# Fitting a minibinder to a DUF1934 protein

The starting design is a 72-residue minibinder whose four helices and connecting loops lie against a surface made mostly of strands. Its target is a DUF1934 domain-containing protein from Mycoplasmatota, possibly just one domain of it.

Target sequence: MKINFKSTILAQNTDEPNVIQFTAEVEKTSNEEYQVYDFREPSENIRNRIEISHDQKRINIFAGTVYVELLWQQEAHFTLSVTGPENQLIEMPITSVWNKKEFSENKYSFEYELFAPNGLEQMKLGDYHIVLTIEE

Starting design: QVKFNLRFLQILANPEAAELFYYKYFGDIKIFEKYMDENIKQLKKSKYDKKLKDNIIKFIKKNLKKIKKKEQ

The binder's F8, F21, Y25, F26 and Y35 cover a largely nonpolar patch that includes target V82, P85, I90 and M92. Binder I11 and L20 rest against target L125 and M123, respectively. The loop carrying binder S46 and Y48 meets target E41, S43 and E44, while helix 4 runs past target T14, E16 and N18.

Nothing here is measured in a lab: both the structures and the effects come from computational prediction. Each round makes a mutation in the parent, the best binder so far, and is judged against it.

## Helices facing the target's early strands and M123

Problem 1. What does A13M, in helix 1, do to the starting design?

Solution. Predicted affinity rises. Alanine only grazes target A11 and T14, whereas methionine packs against target N18. Binder Q10 also gains a hydrogen bond to that asparagine and binder L52 reaches target I20, although binder N14 loses its bond to the backbone of target Q12. The long, flexible side chain probably fills space that alanine leaves empty. The A13M design becomes the parent.

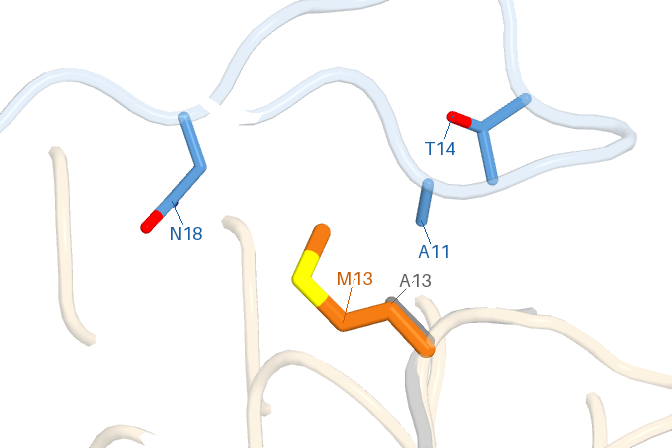
A13M with target A11, T14 and N18, showing the old side chain in gray, the new one in orange and target residues in blue. Each close-up shows one of several predicted models, with close polar atoms joined by dashes; some don't hold up in repeat predictions, and the text doesn't count them.

Problem 2. How does K58Y, in helix 4, compare with the parent?

Solution. Predicted affinity is about the same. Lysine forms a salt bridge with target E16, and tyrosine finds no lasting contact. The bridge seems to contribute little, as is common for charge pairs exposed to water. The parent stays.

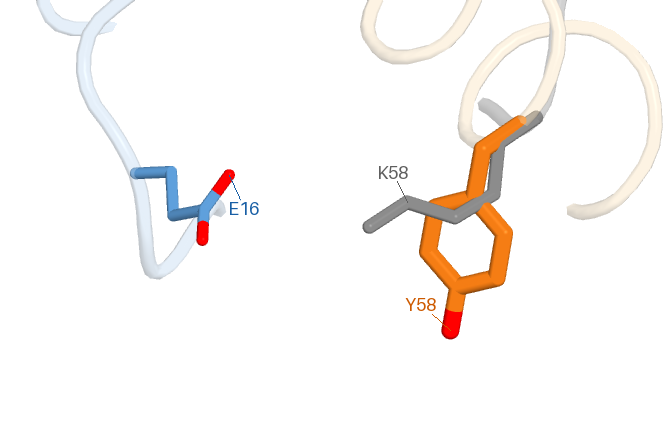
K58Y beside target E16.

Problem 3. What follows from A17I, in helix 2?

Solution. Predicted affinity falls sharply. Alanine sits just within reach of target M123 and L125. Isoleucine packs against both, and binder N14 recovers its bond to target Q12, so the contacts alone do not explain the drop. A bulky, branched side chain may crowd a spot where the helix needs to lie close. Alanine stays.

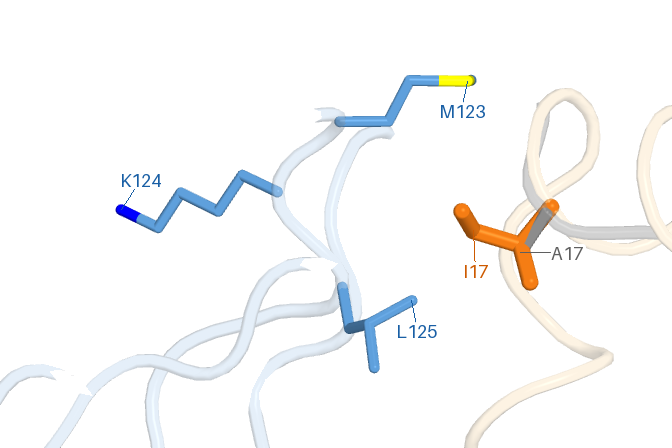
A17I with target M123, K124 and L125.

## The loops and the nonpolar patch

Problem 4. What is the effect of S46G, in the loop before helix 4?

Solution. The mutation is predicted to weaken binding. Serine rests against target E44, which glycine scarcely reaches, and binder Y48 stops packing on target E41. Glycine's extra backbone freedom may loosen the loop that positions this tyrosine. The mutation is dropped.

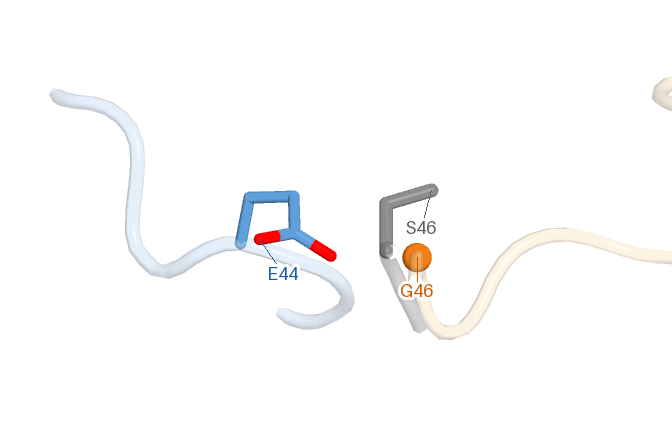
S46G beside target E44.

Problem 5. How does the binder fare with F26E, in helix 2?

Solution. The change is computed to be unfavorable. Phenylalanine covers target P85 and I90, while glutamate holds no stable contact. Other contacts shuffle, with binder I11 leaving target L125 and binder N14 arriving there. The likely cost is the loss of a ring that shields nonpolar surface, a job for which a charged group is poorly suited. F26 stays.

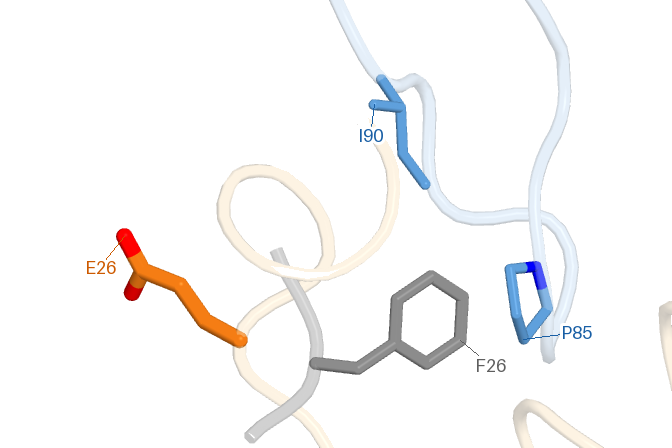
F26E with target P85 and I90.

Problem 6. What does V2T do, near the binder's N-terminus?

Solution. The predicted effect is neutral. Neither valine nor the similarly shaped threonine makes lasting contact with the target, so trading a methyl for a hydroxyl appears to matter little here. The parent is unchanged.

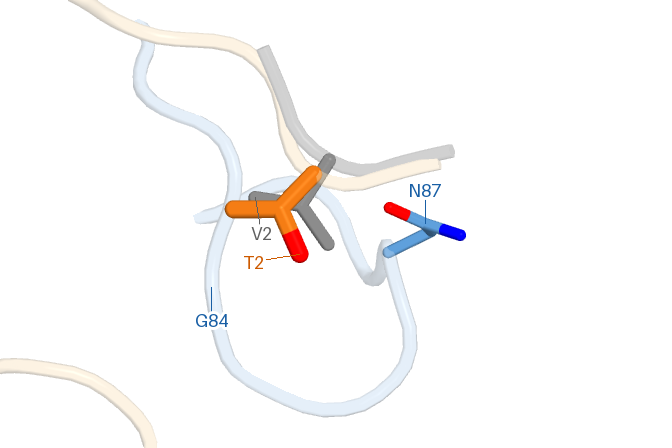
V2T with target G84 and N87.

Problem 7. Where does Y25I, in helix 2, leave the design?

Solution. Predicted affinity falls. Tyrosine packs on target I90 and M92 and hydrogen-bonds to the backbone of target E91. Isoleucine retains the packing partners but cannot make that side-chain bond. The site seems to suit a broad ring with a polar tip, and tyrosine stays.

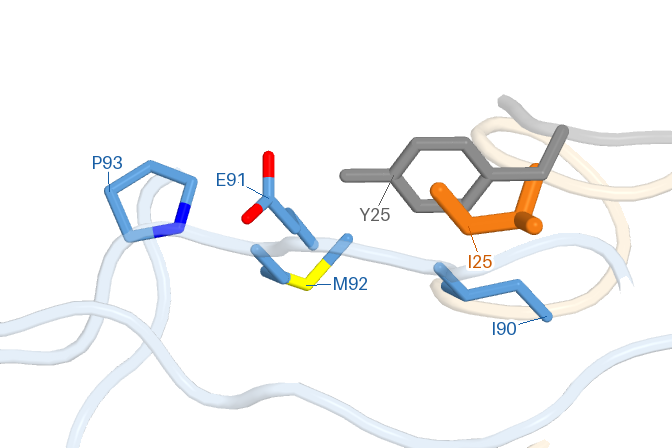
Y25I with target I90, E91, M92 and P93.

Problem 8. What happens with F21L, one helical turn earlier?

Solution. Predicted binding hardly changes. In the parent, phenylalanine touches target I90 and M92, whereas leucine touches only I90. A smaller hydrophobic group apparently suffices, perhaps because binder Y25 also covers target M92. The parent keeps F21.

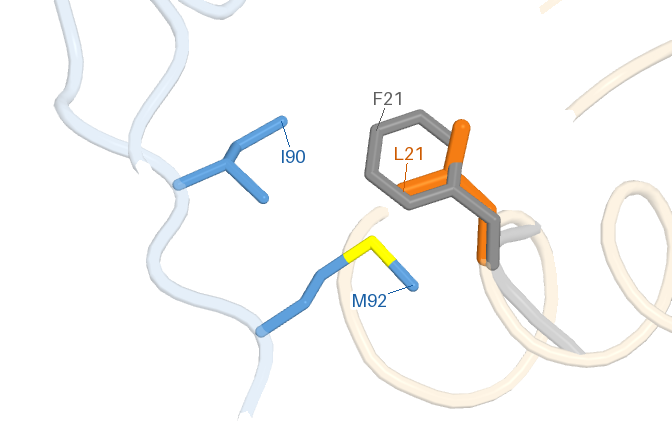
F21L with target I90 and M92.

Problem 9. What comes of E16W, near the start of the binder's helix 2?

Solution. The predicted effect is negative. Glutamate only brushes target N13 and M123, and tryptophan packs against both, so lost contacts are not the explanation. The large ring may fit awkwardly at this partly polar edge. The mutation is set aside.

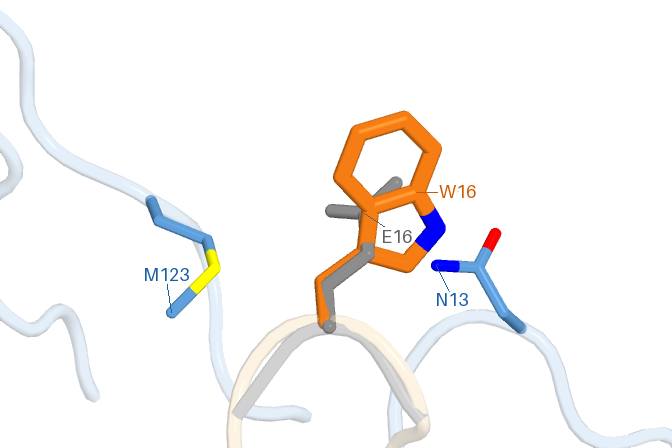
Binder mutation E16W with target N13 and M123.

## Polar contacts and their neighbors

Problem 10. How does the loop respond to S46N?

Solution. This mutation is computed to be unfavorable. Asparagine keeps serine's packing on target E44 and adds hydrogen bonds to target S43 and E44, while binder R7 gains a salt bridge to target E41. However, binder K47 loses its backbone bond to target E44, and binder Y48 no longer packs there. Both glycine and asparagine disturb Y48, which suggests that serine best preserves the loop's arrangement. S46 stays.

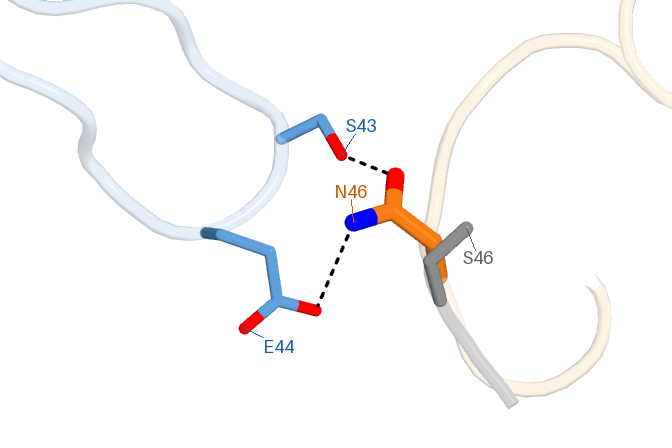
S46N with target S43 and E44.

Problem 11. What does N5Q do, just ahead of helix 1?

Solution. Predicted affinity holds about level. Asparagine rests on target V66, but the longer glutamine settles on no partner. Binder N55 gains contact with target E16, binder S46 leaves target E44, and binder Y25 loses its bond to target E91. That last loss brings no clear net penalty, so the hydrogen bond may be only part of tyrosine's value. The parent stands.

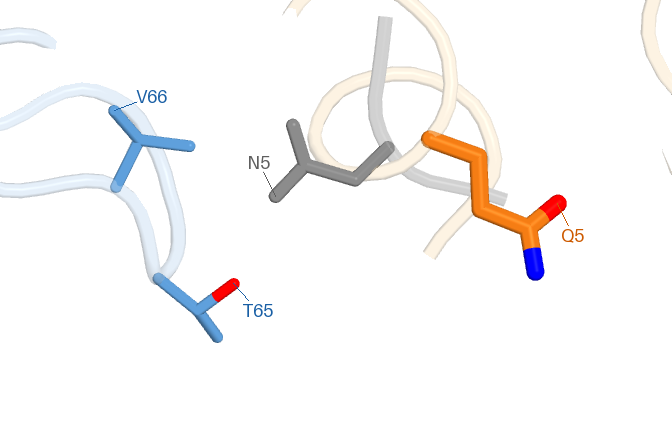
N5Q with target T65 and V66.

Problem 12. What is the result of K58I, in helix 4?

Solution. The change is computed to be roughly neutral. Like tyrosine, isoleucine gives up the salt bridge to target E16 and makes no lasting contact in return. Two different replacements now suggest that the bridge is dispensable. The parent retains lysine.

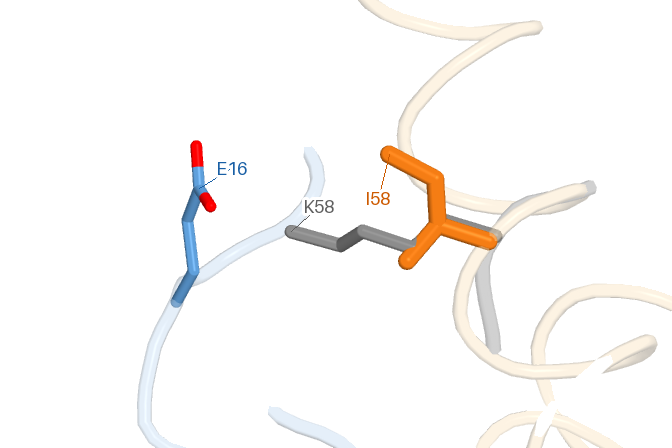
K58I beside target E16.

Problem 13. How does Y25L, in helix 2, compare with the parent?

Solution. It is predicted to weaken binding. Leucine still packs on target I90 and M92 but lacks the bond to target E91. Binder K24 gains contact with target M92, while binder F21 and I31 lose target I90 and P85, respectively. With both aliphatic replacements falling short, tyrosine's shape and hydroxyl together probably suit this site. Y25 stays.

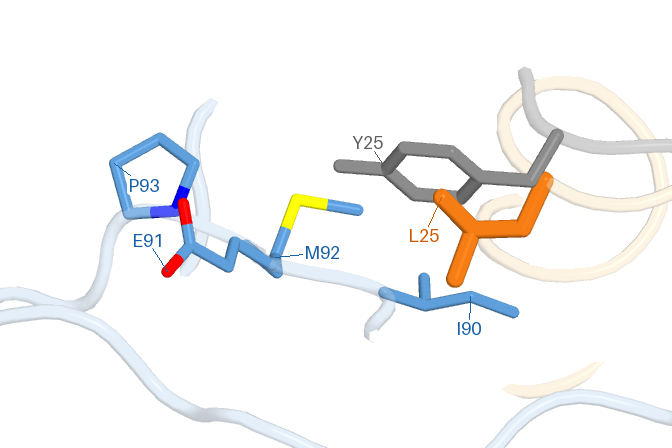
Y25L with target I90, E91, M92 and P93.

Problem 14. What does K53G do, within helix 4?

Solution. Predicted affinity falls. Neither residue has a stable contact with the target. Binder R7 gains a salt bridge to target E41 and binder K58 loses its bridge to target E16, but that bridge has already looked expendable. More plausibly, glycine destabilizes the helix that presents binder L52 and N55 to the target. Lysine stays.

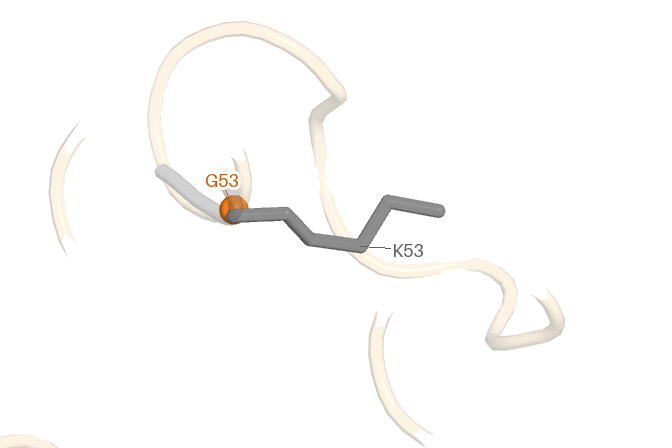
K53G, with no target residue near enough to be drawn.

## Helix 1 against target I9, N18 and I20

Problem 15. What follows from Q10L, in helix 1?

Solution. The mutation is predicted to strengthen binding. Glutamine packs on target I9 and N18 and hydrogen-bonds to N18, and leucine keeps the packing without the bond. Binder N14 trades a bond to the backbone of target L125 for one to target N13, while binder R7 and L52 lose target V66 and I20, respectively. The gain may come from placing a nonpolar, helix-friendly side chain against target I9, avoiding the cost of stripping water from an amide. The new parent is A13M+Q10L.

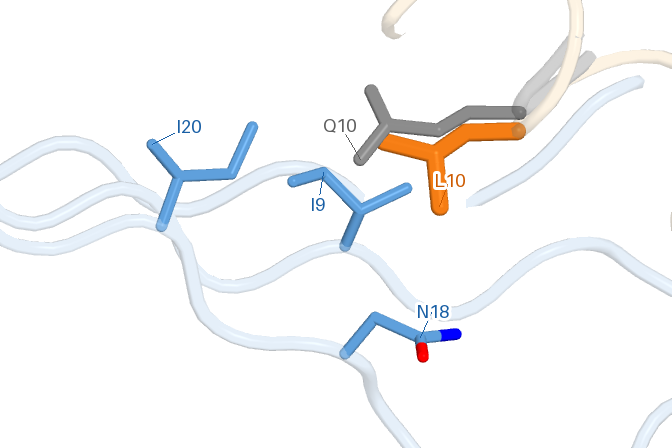
Q10L with target I9, N18 and I20.

Problem 16. What is the effect of L6I, in helix 1?

Solution. The predicted effect is positive. Leucine packs on target I20, whereas isoleucine only skims target I20 and E41, so its own contacts do not explain the gain. Elsewhere, binder F4 packs on target E44, binder N5 bonds to the backbone of target A63, and binder F26 packs on target I90, although binder K47 loses its backbone bond to target E44. The altered branching may let the N-terminal segment settle better. L6I is kept.

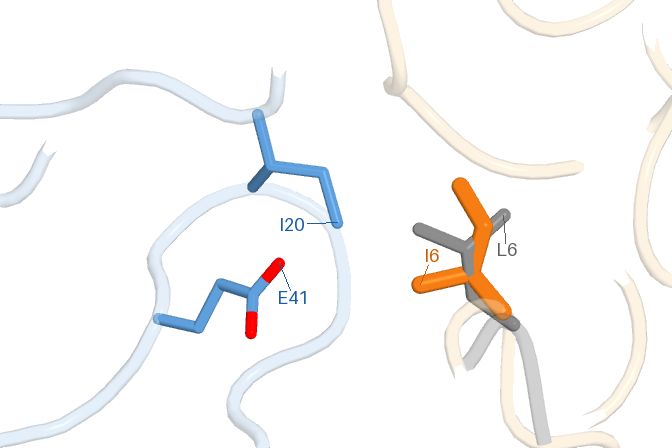
L6I with target I20 and E41.

## The whole interface

The best design is A13M+Q10L+L6I, with all three mutations in helix 1. Its predicted binding is far better than that of the starting design, and its interface is modelled with confidence.

Final design: QVKFNIRFLLILMNPEAAELFYYKYFGDIKIFEKYMDENIKQLKKSKYDKKLKDNIIKFIKKNLKKIKKKEQ

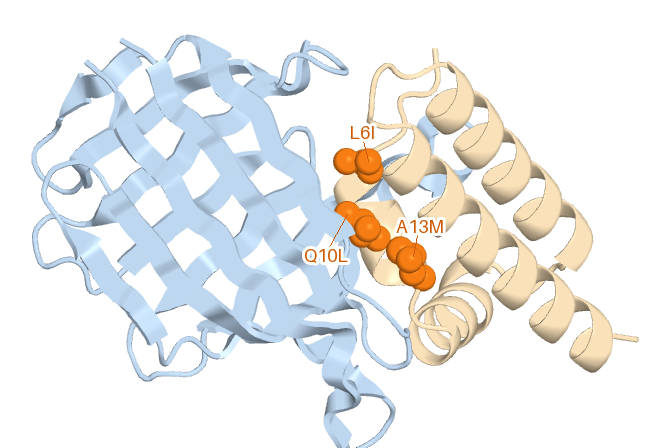
The final complex, with the target in pale blue, the binder in pale orange and the side chains that differ from the start as orange spheres.

Along target I9, N18 and I20, the predictions favor nonpolar side chains on helix 1: leucine at binder position 10, methionine at 13 and, for less obvious reasons, isoleucine at 6.

Over target P85, I90 and M92, they favor tyrosine at binder position 25 and phenylalanine at 26, while leucine can stand in at 21. Binder F8 and Y35 also cover this region, but no round tests them.

Elsewhere they favor small residues: alanine at binder position 17 beside target M123 and L125, and serine at 46, in the loop that presents Y48 to target E41 and E44. Binder positions 2, 5 and 58 tolerate the replacements tried.

The predictions argue against added bulk at binder positions 16 and 17, aliphatic residues at 25, glutamate at 26, glycine or asparagine at 46, and glycine at 53. On this surface, additional contacts do not by themselves raise predicted affinity.